Mutating a nanobody against a URI-domain endonuclease

The target was a predicted endonuclease containing a URI domain, from the FCB group.

Target sequence: MESSYVYILTNKLHTVLYVGVTTSLSRRMKEHAAGQSAFTRRYNVHKLIYAEEYRDVRDAIAREKQIKSWSRKRKIGLIDSQNSLWKDLSDGFV

Starting nanobody (VHH), numbered sequentially along the chain: QVQLVESGGGSAQPGGSLRLSCAVSGSRSISNNMGWFRQAPGKQRELVARINSIFKRTNYADSVKGRFTISRDNGWNTVYLQSNSLKPEDSAVYYCNVILPPPDGPSGESYWGQGTQVTVSS

Computed backbone of the complex, before any changes:
């Protein structure tokens, strides 16, 4: 059974938040680190700070859309609820 | 509907071991934040152990550090508590707790199991 993930990336200064969805979190993190997305490359948005896991990609897509619609403050509240130090989580996926 | 099924409780002698398990079924999300709590008669429910598998974090009560190990089985949405070197003061009802994001619950809402009794003879 293949999981789907909703994730949030930030830049080094924590000024940009990027919300994405993927079926392979490790492969997607390698692609972002290699600069294979125009947005994340342009803004150096590579630090993984939040993720959620779903059984069905449709639920992950719906959640991604919901989080994308939030204000920055609300996104920060979600991140702080489980990763208040904003540690880079990508080490577990590289 | 989300259901938590606990197993592995029972009786043990001091110094013995039990392995508790809790399987989460009926959820659309897979919990990355799972834990075990316990409650002895006349006491408040207390955290025993909690794991966040995505953030690679584990937390233990001081009273169980070095004796209990929490772990998670990827893809099966199951959490375990390996309880070694059991003491009479470990006797309690043990409750599984998971946090699931939408659509399985409101943001941050937790789900509780029915509890499983652990009894360590004195």
């Amino acid at each position: 059974m293949e999981s789907s993930y909703v994730y949030i990336l930030t830049n080094k200064l924590h000024t940009v938040l990027y919300v994405g969805v993927t079926t392979s979190l490790s492969r997607r993190m390698k692609e972002h680190a290699a600069g294979q997305s125009a947005f994340t490359r342009r803004y150096n948005v590579h630090k993984l700070i939040y993720a959620e896991e779903y059984r069905d990609v449709r639920d992950a897509i719906a959640r991604e859309k919901q989080i994308k619609s939030w204000s920055r403050k609300r996104k920060i509240g979600l991140i702080d609820s489980q990763n208040s130090l904003w540690k880079d989580l990508s080490d577990g996926f590289v | 509907q989300v259901q938590l099924v606990e197993s592995g409780g029972g009786s043990a002698q001091p110094g013995g071991s039990l392995r508790l398990s809790c399987a989460v079924s009926g959820s659309r999300s897979i919990s990355n934040n799972m834990g075990w709590f316990r409650q002895a008669p006349g006491k408040q429910r207390e955290l025993v152990a909690r794991i966040n598998s995505i953030f690679k974090r584990t937390n233990y009560a001081d009273s169980v550090k070095g004796r209990f190990t929490i772990s998670r089985d990827n893809g099966w949405n199951t959490v375990y508590l390996q309880s070694n070197s059991l003491k009479p003061e470990d006797s309690a009802v043990y409750y599984c707790n998971v946090i699931l994001p939408p659509p399985d619950g409101p943001s941050g809402e937790s789900y509780w199991g029915q509890g499983t009794q652990v009894t360590v003879s004195s």

All structures and binding effects described here came from computation, and none was measured.

1. If S29->A and D104->S were made together, binding was likely to be better. The starting nanobody could not be placed on the target reliably, whereas this variant could: A29 in CDR1 rested against target Y54, and S104 in CDR3 grazed target R63, Q66 and W70. A small nonpolar side chain suits the surface of a tyrosine ring, but I could not divide the credit between the mutations. This variant became the working design.

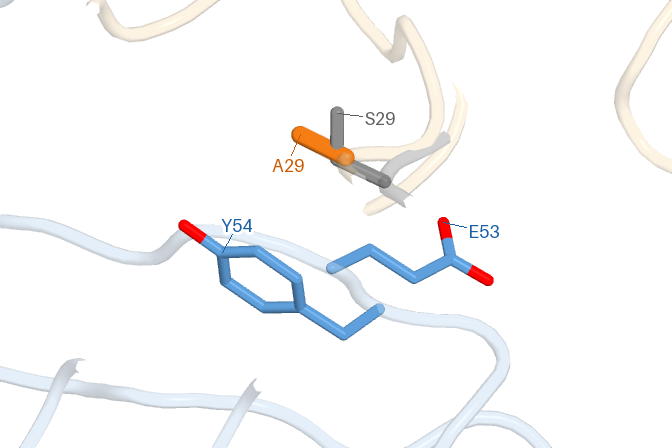
Binder mutation S29->A beside target E53 and Y54, with the old side chain gray, the new one orange and target residues blue. Each close-up shows one of several predicted models, with close polar atoms joined by dashes; only those that persist from model to model count as bonds in the text.

2. Incorporating R28->K in CDR1 left predicted affinity about the same. Lysine lay against target D59 and formed a salt bridge with it, just as arginine had, and binder P106 picked up contact with target W70. Either basic side chain evidently served beside this acid. The working design kept R28.

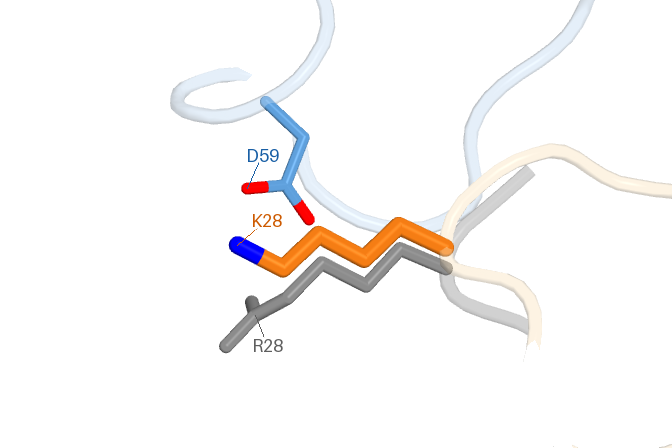
Binder mutation R28->K with target D59.

3. With G108->Q in CDR3, the computed affinity rose. Glycine had only brushed the target's helical S81 and Q82. Glutamine hydrogen-bonded to target Y50 and added a backbone hydrogen bond with S81, and this polar reach probably explained the gain. Elsewhere, binder R28 met target Y54, while binder I54 lost contact with target A51, E52 and E53. Q108 was carried forward.

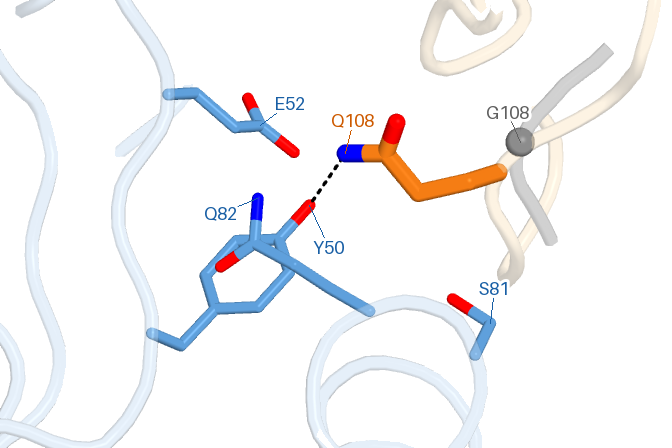
Binder mutation G108->Q with target Y50, E52, S81 and Q82.

4. I'd call Q108->H neutral for predicted binding. Histidine, like glutamine, hydrogen-bonded to target Y50 and S81, and it also leaned against Y50 and Q82. Binder I54 regained target A51. Both side chains can donate and accept hydrogen bonds, which may be why they were interchangeable, and the extra packing brought no evident benefit. Q108 stayed.

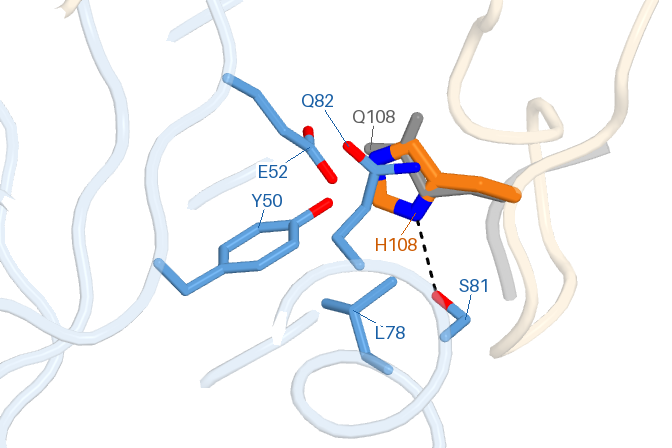
Binder mutation Q108->H with target Y50, E52, L78, S81 and Q82.

5. The way I saw it, G105->R with S107->Y in CDR3 was a loss for modelled binding. Neither large side chain found a real partner. R105 only skimmed target R63, much as glycine had, and Y107 gave up serine's slight contact with target L78 and S81. Binder P106 exchanged its main-chain hydrogen bond with target L78 for one to R63. Binder R28 and W76 lost target Y54 and R55, respectively, although binder F55 and Q108 gained some packing. I suspect the loop sat less well, but could not blame either mutation alone. Both were dropped.

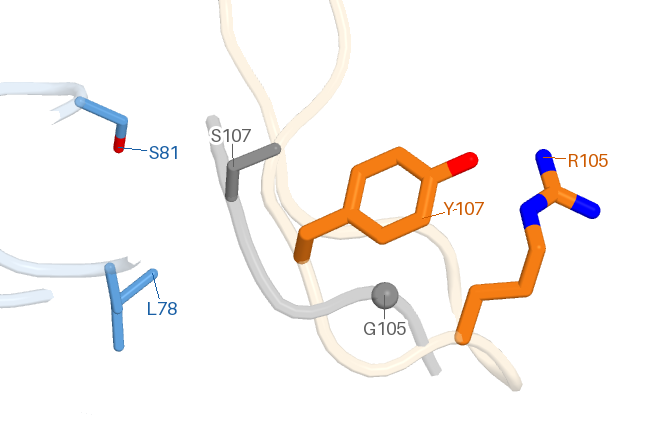
Binder mutations S107->Y and G105->R with target L78 and S81.

6. If F55->E was made in CDR2, the model expected tighter binding. Phenylalanine had lain against target N83 and L89. Glutamate kept the L89 contact and formed a salt bridge with K87 in the same target loop. Binder I54 also recovered target A51, and Q108 settled against target Q82. Pairing the lysine's charge was apparently worth more than an aromatic ring. E55 joined the working design.

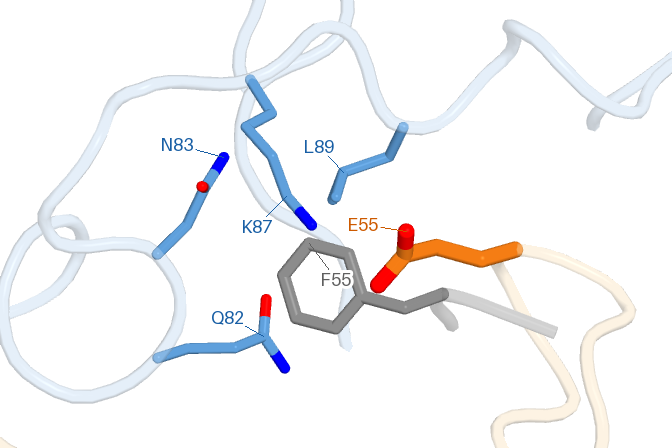
Binder mutation F55->E with target Q82, N83, K87 and L89.

7. Incorporating S53->T in CDR2 with P103->V and G105->Y in CDR3 boosted predicted affinity. T53 remained as marginal to target E53 as serine had been, so the visible changes lay in CDR3. Where proline and glycine had made glancing contacts, V103 now hydrogen-bonded through its backbone to target R63 and Y105 lay against target G77, whose lack of a side chain leaves room for a ring. Binder L100 and P102 gained backbone hydrogen bonds to target Q82 and R63, respectively, and P102 met L78. In exchange, Q108 lost its hydrogen bonds and P106 its bond to L78. I read this as a reseating of the loop, attributable to no single mutation. All three were carried forward.

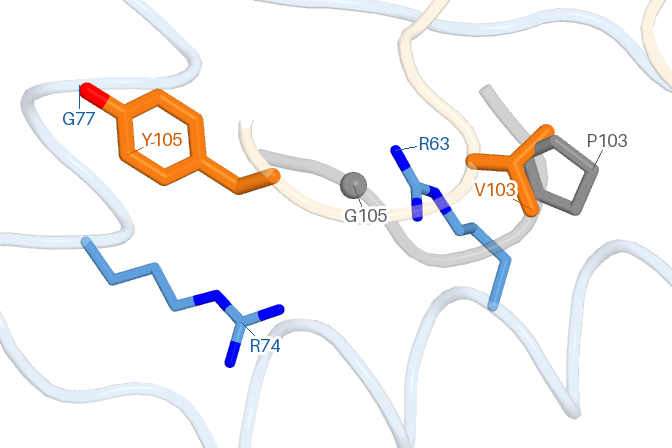
Binder mutations P103->V and G105->Y with target R63, R74 and G77.

8. With I30->T in CDR1, predicted affinity fell sharply. Isoleucine had paired backbone to backbone with E53 in the target's strand and nestled against both E53 and R55. Threonine kept the E53 contacts but lost R55. Binder N32 and E109 also lost their hydrogen bonds to target E53 and S81, though Y105 gained target R74. The smaller, more polar residue probably covered the aliphatic parts of these long side chains too poorly. I30 was retained.

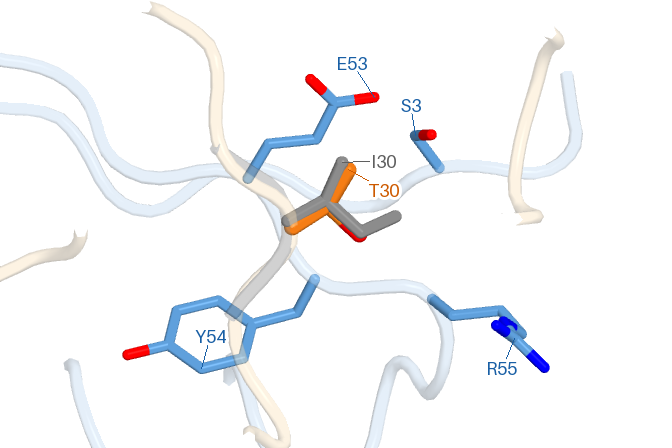
Binder mutation I30->T with target S3, E53, Y54 and R55.

9. I'd call I30->F a loser for predicted binding, though a milder one than threonine. Phenylalanine preserved the backbone pairing and touched both target E53 and R55, but the binder's framework residue W76 lost its contact with R55. Hydrophobicity alone therefore seemed insufficient. My inference was that isoleucine's size and shape let it share R55 with W76. The working design was unchanged.

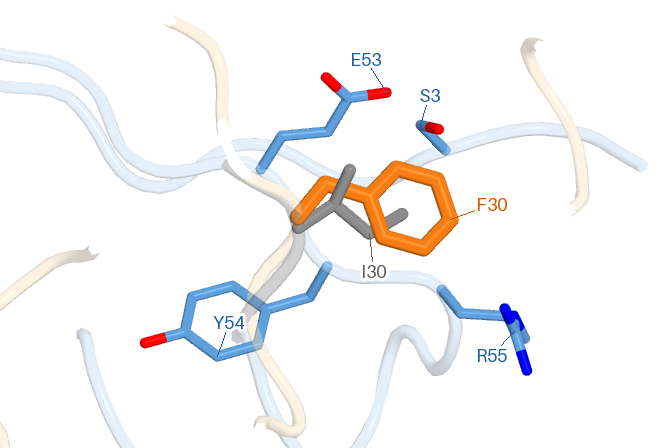
Binder mutation I30->F with target S3, E53, Y54 and R55.

10. As I saw it, R28->K, tried again in the current background, was a non-event for computed binding. Lysine reproduced arginine's salt bridge with target D59 and its packing with Y54 and D59. Binder V103 lost its backbone hydrogen bond to target R63 at no apparent cost. R28 remained.

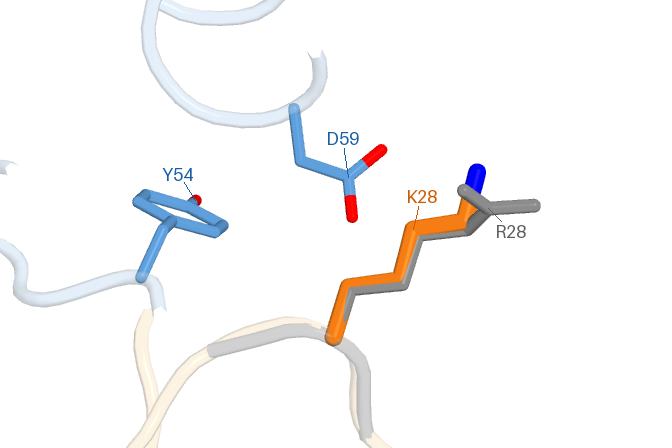
Binder mutation R28->K with target Y54 and D59.

11. If L100->K, P101->G and P102->R were made together in CDR3, binding was likely to be far poorer. K100 lost leucine's backbone hydrogen bond to target Q82, and G101 lost proline's contact with target E52. R102 left target R63 and L78 and ended up near K87, a like charge. The hydrogen bonds from binder V103 and E109 went too. Removing both prolines plausibly loosened the loop while the new charge added repulsion, but these effects could not be separated. The variant was discarded.

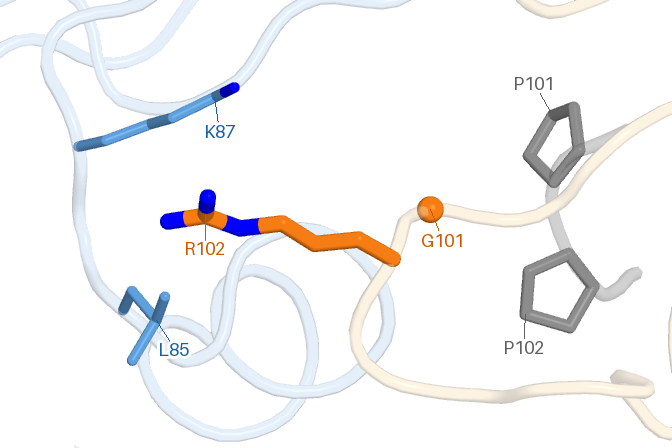
Binder mutations P102->R and P101->G with target L85 and K87, the old binder laid onto the new pose.

12. Incorporating N32->E in CDR1 reduced predicted affinity. Asparagine had hydrogen-bonded to target E53. Glutamate still touched that residue, but it lost the bond and set one carboxylate beside another. With nothing else changing at the interface, swapping a donor for a repelling charge was the likely cause. N32 was kept.

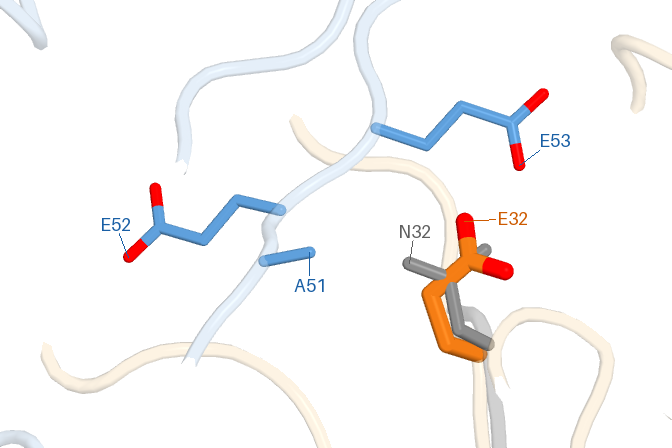
Binder mutation N32->E with target A51, E52 and E53.

13. With R57->K in CDR2, modelled affinity stayed about where it was. Arginine had sat close to target K87, and lysine did the same. Since the swap preserved the positive charge, it could not show whether relieving that apparent repulsion would help. The working design kept R57.

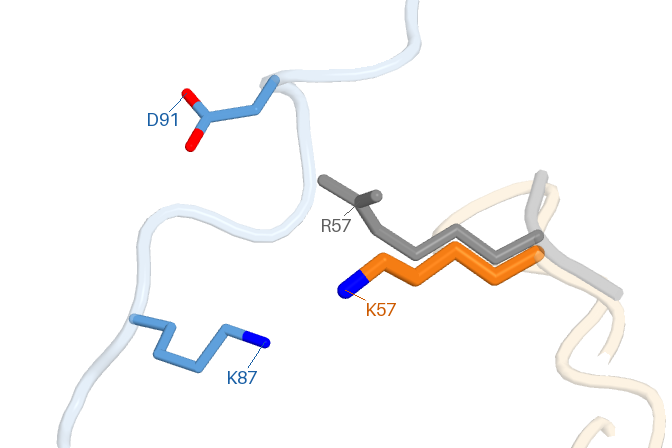
Binder mutation R57->K with target K87 and D91.

14. I'd call R28->L neutral for predicted binding. Leucine gave up the salt bridge with target D59 but still lay against Y54 and D59. Taken with the lysine variants, this suggested that the charge at position 28 was dispensable, perhaps because exposed salt bridges compete with water. Packing was what all three residues shared. The mutation was not adopted.

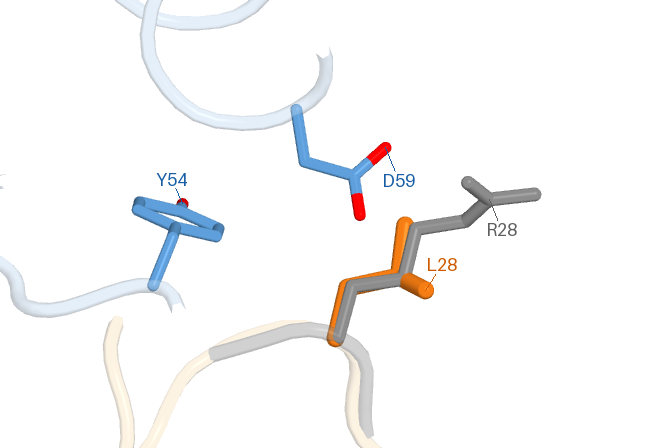
Binder mutation R28->L with target Y54 and D59.

15. To my eye, R28->L combined with P102->E and E109->Q was a large loss for predicted binding. The variant had no dependable placement on the target, so its contacts could not be read. In the working design, P102 had engaged target R63 and L78, and E109 had hydrogen-bonded to and rested against target S81. Since R28->L alone was tolerated, I suspected one or both CDR3 mutations. None of the three was kept.

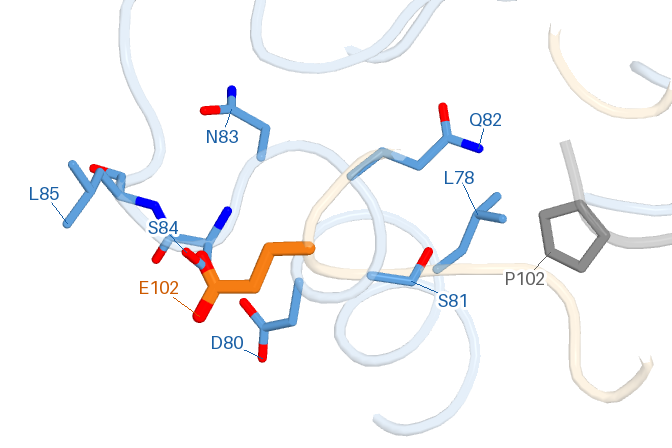
Binder mutation P102->E with target L78 and D80 through L85, the variant laid onto the earlier design's pose.

16. If S31->A in CDR1 was made along with P102->V and V103->P, binding was likely to be comparable. Position 31 had no lasting target contact in either form. V102 only grazed target R63, but P103 made backbone hydrogen bonds to R63 and Q66. Binder P106 gained packing with target W70 and R74 and a main-chain bond with L78, while L100 and E109 lost their hydrogen bonds. The loop seemed to trade one workable arrangement for another, so proline at 102 was not indispensable. The working design stood.

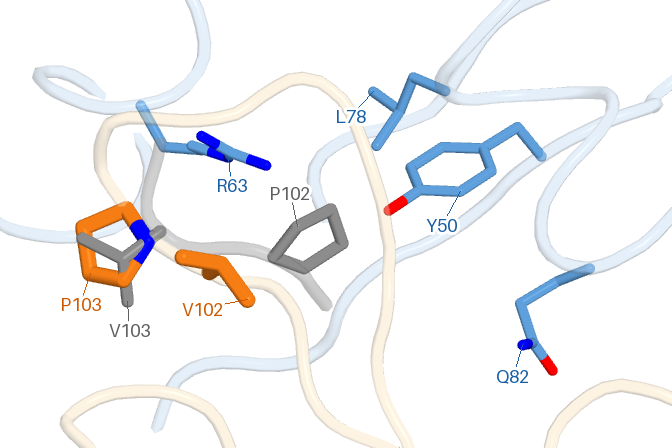
Binder mutations V103->P and P102->V with target Y50, R63, L78 and Q82.

17. Incorporating I30->Y, N32->Y and V103->T greatly reduced computed affinity. Y30 kept isoleucine's contacts and added target Y54, but binder W76 lost target R55, as it had with phenylalanine. Y32 abandoned the hydrogen bond to target E53 and lay against Q82, while T103 lost the backbone bond to target R63. Binder I54 also came away from target Y5 and L25, although Q108 gained a bond to the backbone of target S81. Two new rings in CDR1 may have displaced the binder, but no mutation was isolated. The variant was set aside.

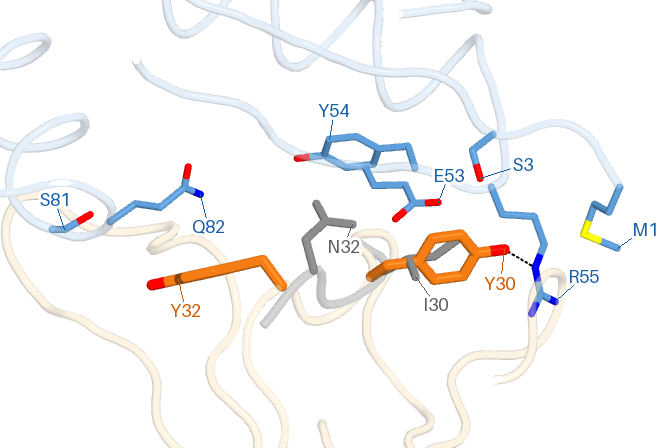
Binder mutations I30->Y and N32->Y with target M1, S3, E53, Y54, R55, S81 and Q82.

18. With P101->Y in CDR3, predicted affinity fell steeply. Tyrosine kept proline's contact with target E52 and even added a hydrogen bond to the backbone of E53. However, binder L100 lost its backbone bond to target Q82, and R28 lost target Y54. I inferred that proline's compact, rigid ring mattered more to the seating of the loop than a new hydrogen bond did. P101 stayed.

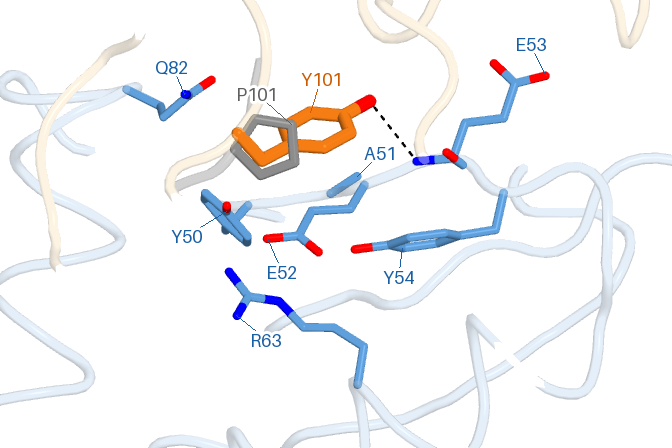
Binder mutation P101->Y with target Y50 through Y54, R63 and Q82.

19. I'd call V103->I with Y105->Q neutral for modelled binding. I103 only brushed target Y54 and R63, Q105 lost tyrosine's contact with target G77, and the backbone bonds from binder positions 102 and 103 to R63 disappeared. The contacts did not explain why this cost so little, but it argued against treating those interactions as essential. Neither mutation was carried forward.

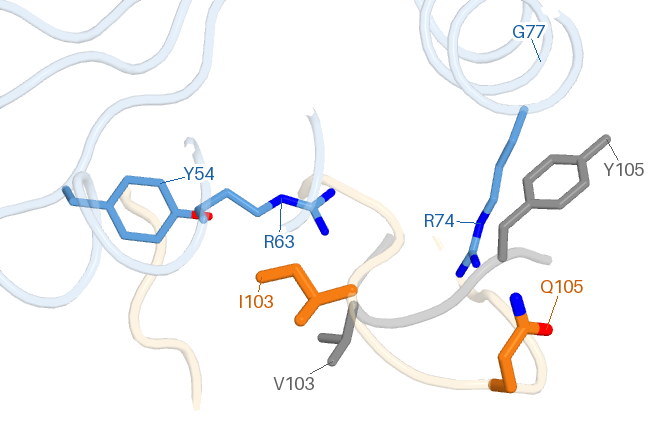
Binder mutations V103->I and Y105->Q with target Y54, R63, R74 and G77.

The best design overall was variant 7, carrying S29->A, S53->T, F55->E, P103->V, D104->S, G105->Y and G108->Q. It was predicted to bind far better than the starting nanobody, and its interface was modelled with confidence.

Final sequence: QVQLVESGGGSAQPGGSLRLSCAVSGSRAISNNMGWFRQAPGKQRELVARINTIEKRTNYADSVKGRFTISRDNGWNTVYLQSNSLKPEDSAVYYCNVILPPVSYPSQESYWGQGTQVTVSS

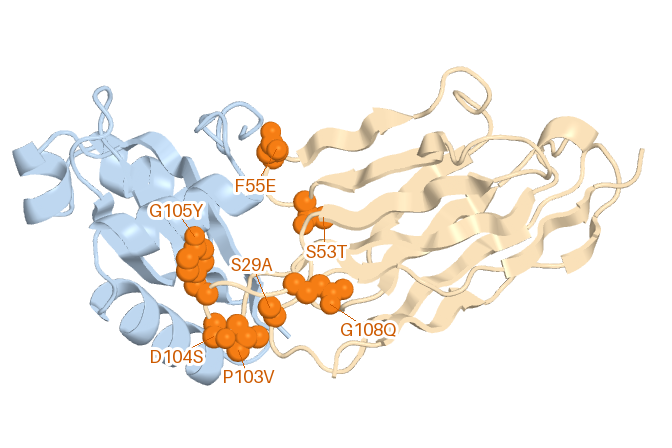
The whole final complex, with the target pale blue, the binder pale orange and side chains that differ from the start as orange spheres.

The predictions favored a close fit along the target's strand around E53. Binder I30 paired with its backbone and did better than either a smaller polar residue or an aromatic one. Binder position 32 was better as a neutral hydrogen-bond donor than as an acid. A29 against target Y54, framework R72 salt-bridged to target E53 and W76 against target R55 completed this patch, though none was tested alone. Position 28 accepted arginine, lysine or leucine.

In CDR2, the predictions favored glutamate at binder position 55 to pair with target K87. Beside it, I54 made hydrophobic contact with target Y5, L25, A51 and L89, and K56 lay against target F93, both untested by mutation.

In CDR3, they favored proline at 101 against target E52, with L100, P102 and E109 engaging the helical surface around target R63, L78, S81 and Q82. Position 108 preferred glutamine or histidine to glycine when tested, although its hydrogen bonds did not persist, and positions 103 and 105 allowed some variety. The changes to avoid, by these predictions, were an acid facing target E53, threonine or an aromatic ring at binder position 30, tyrosine at 101 and, less certainly, a charged residue at 102.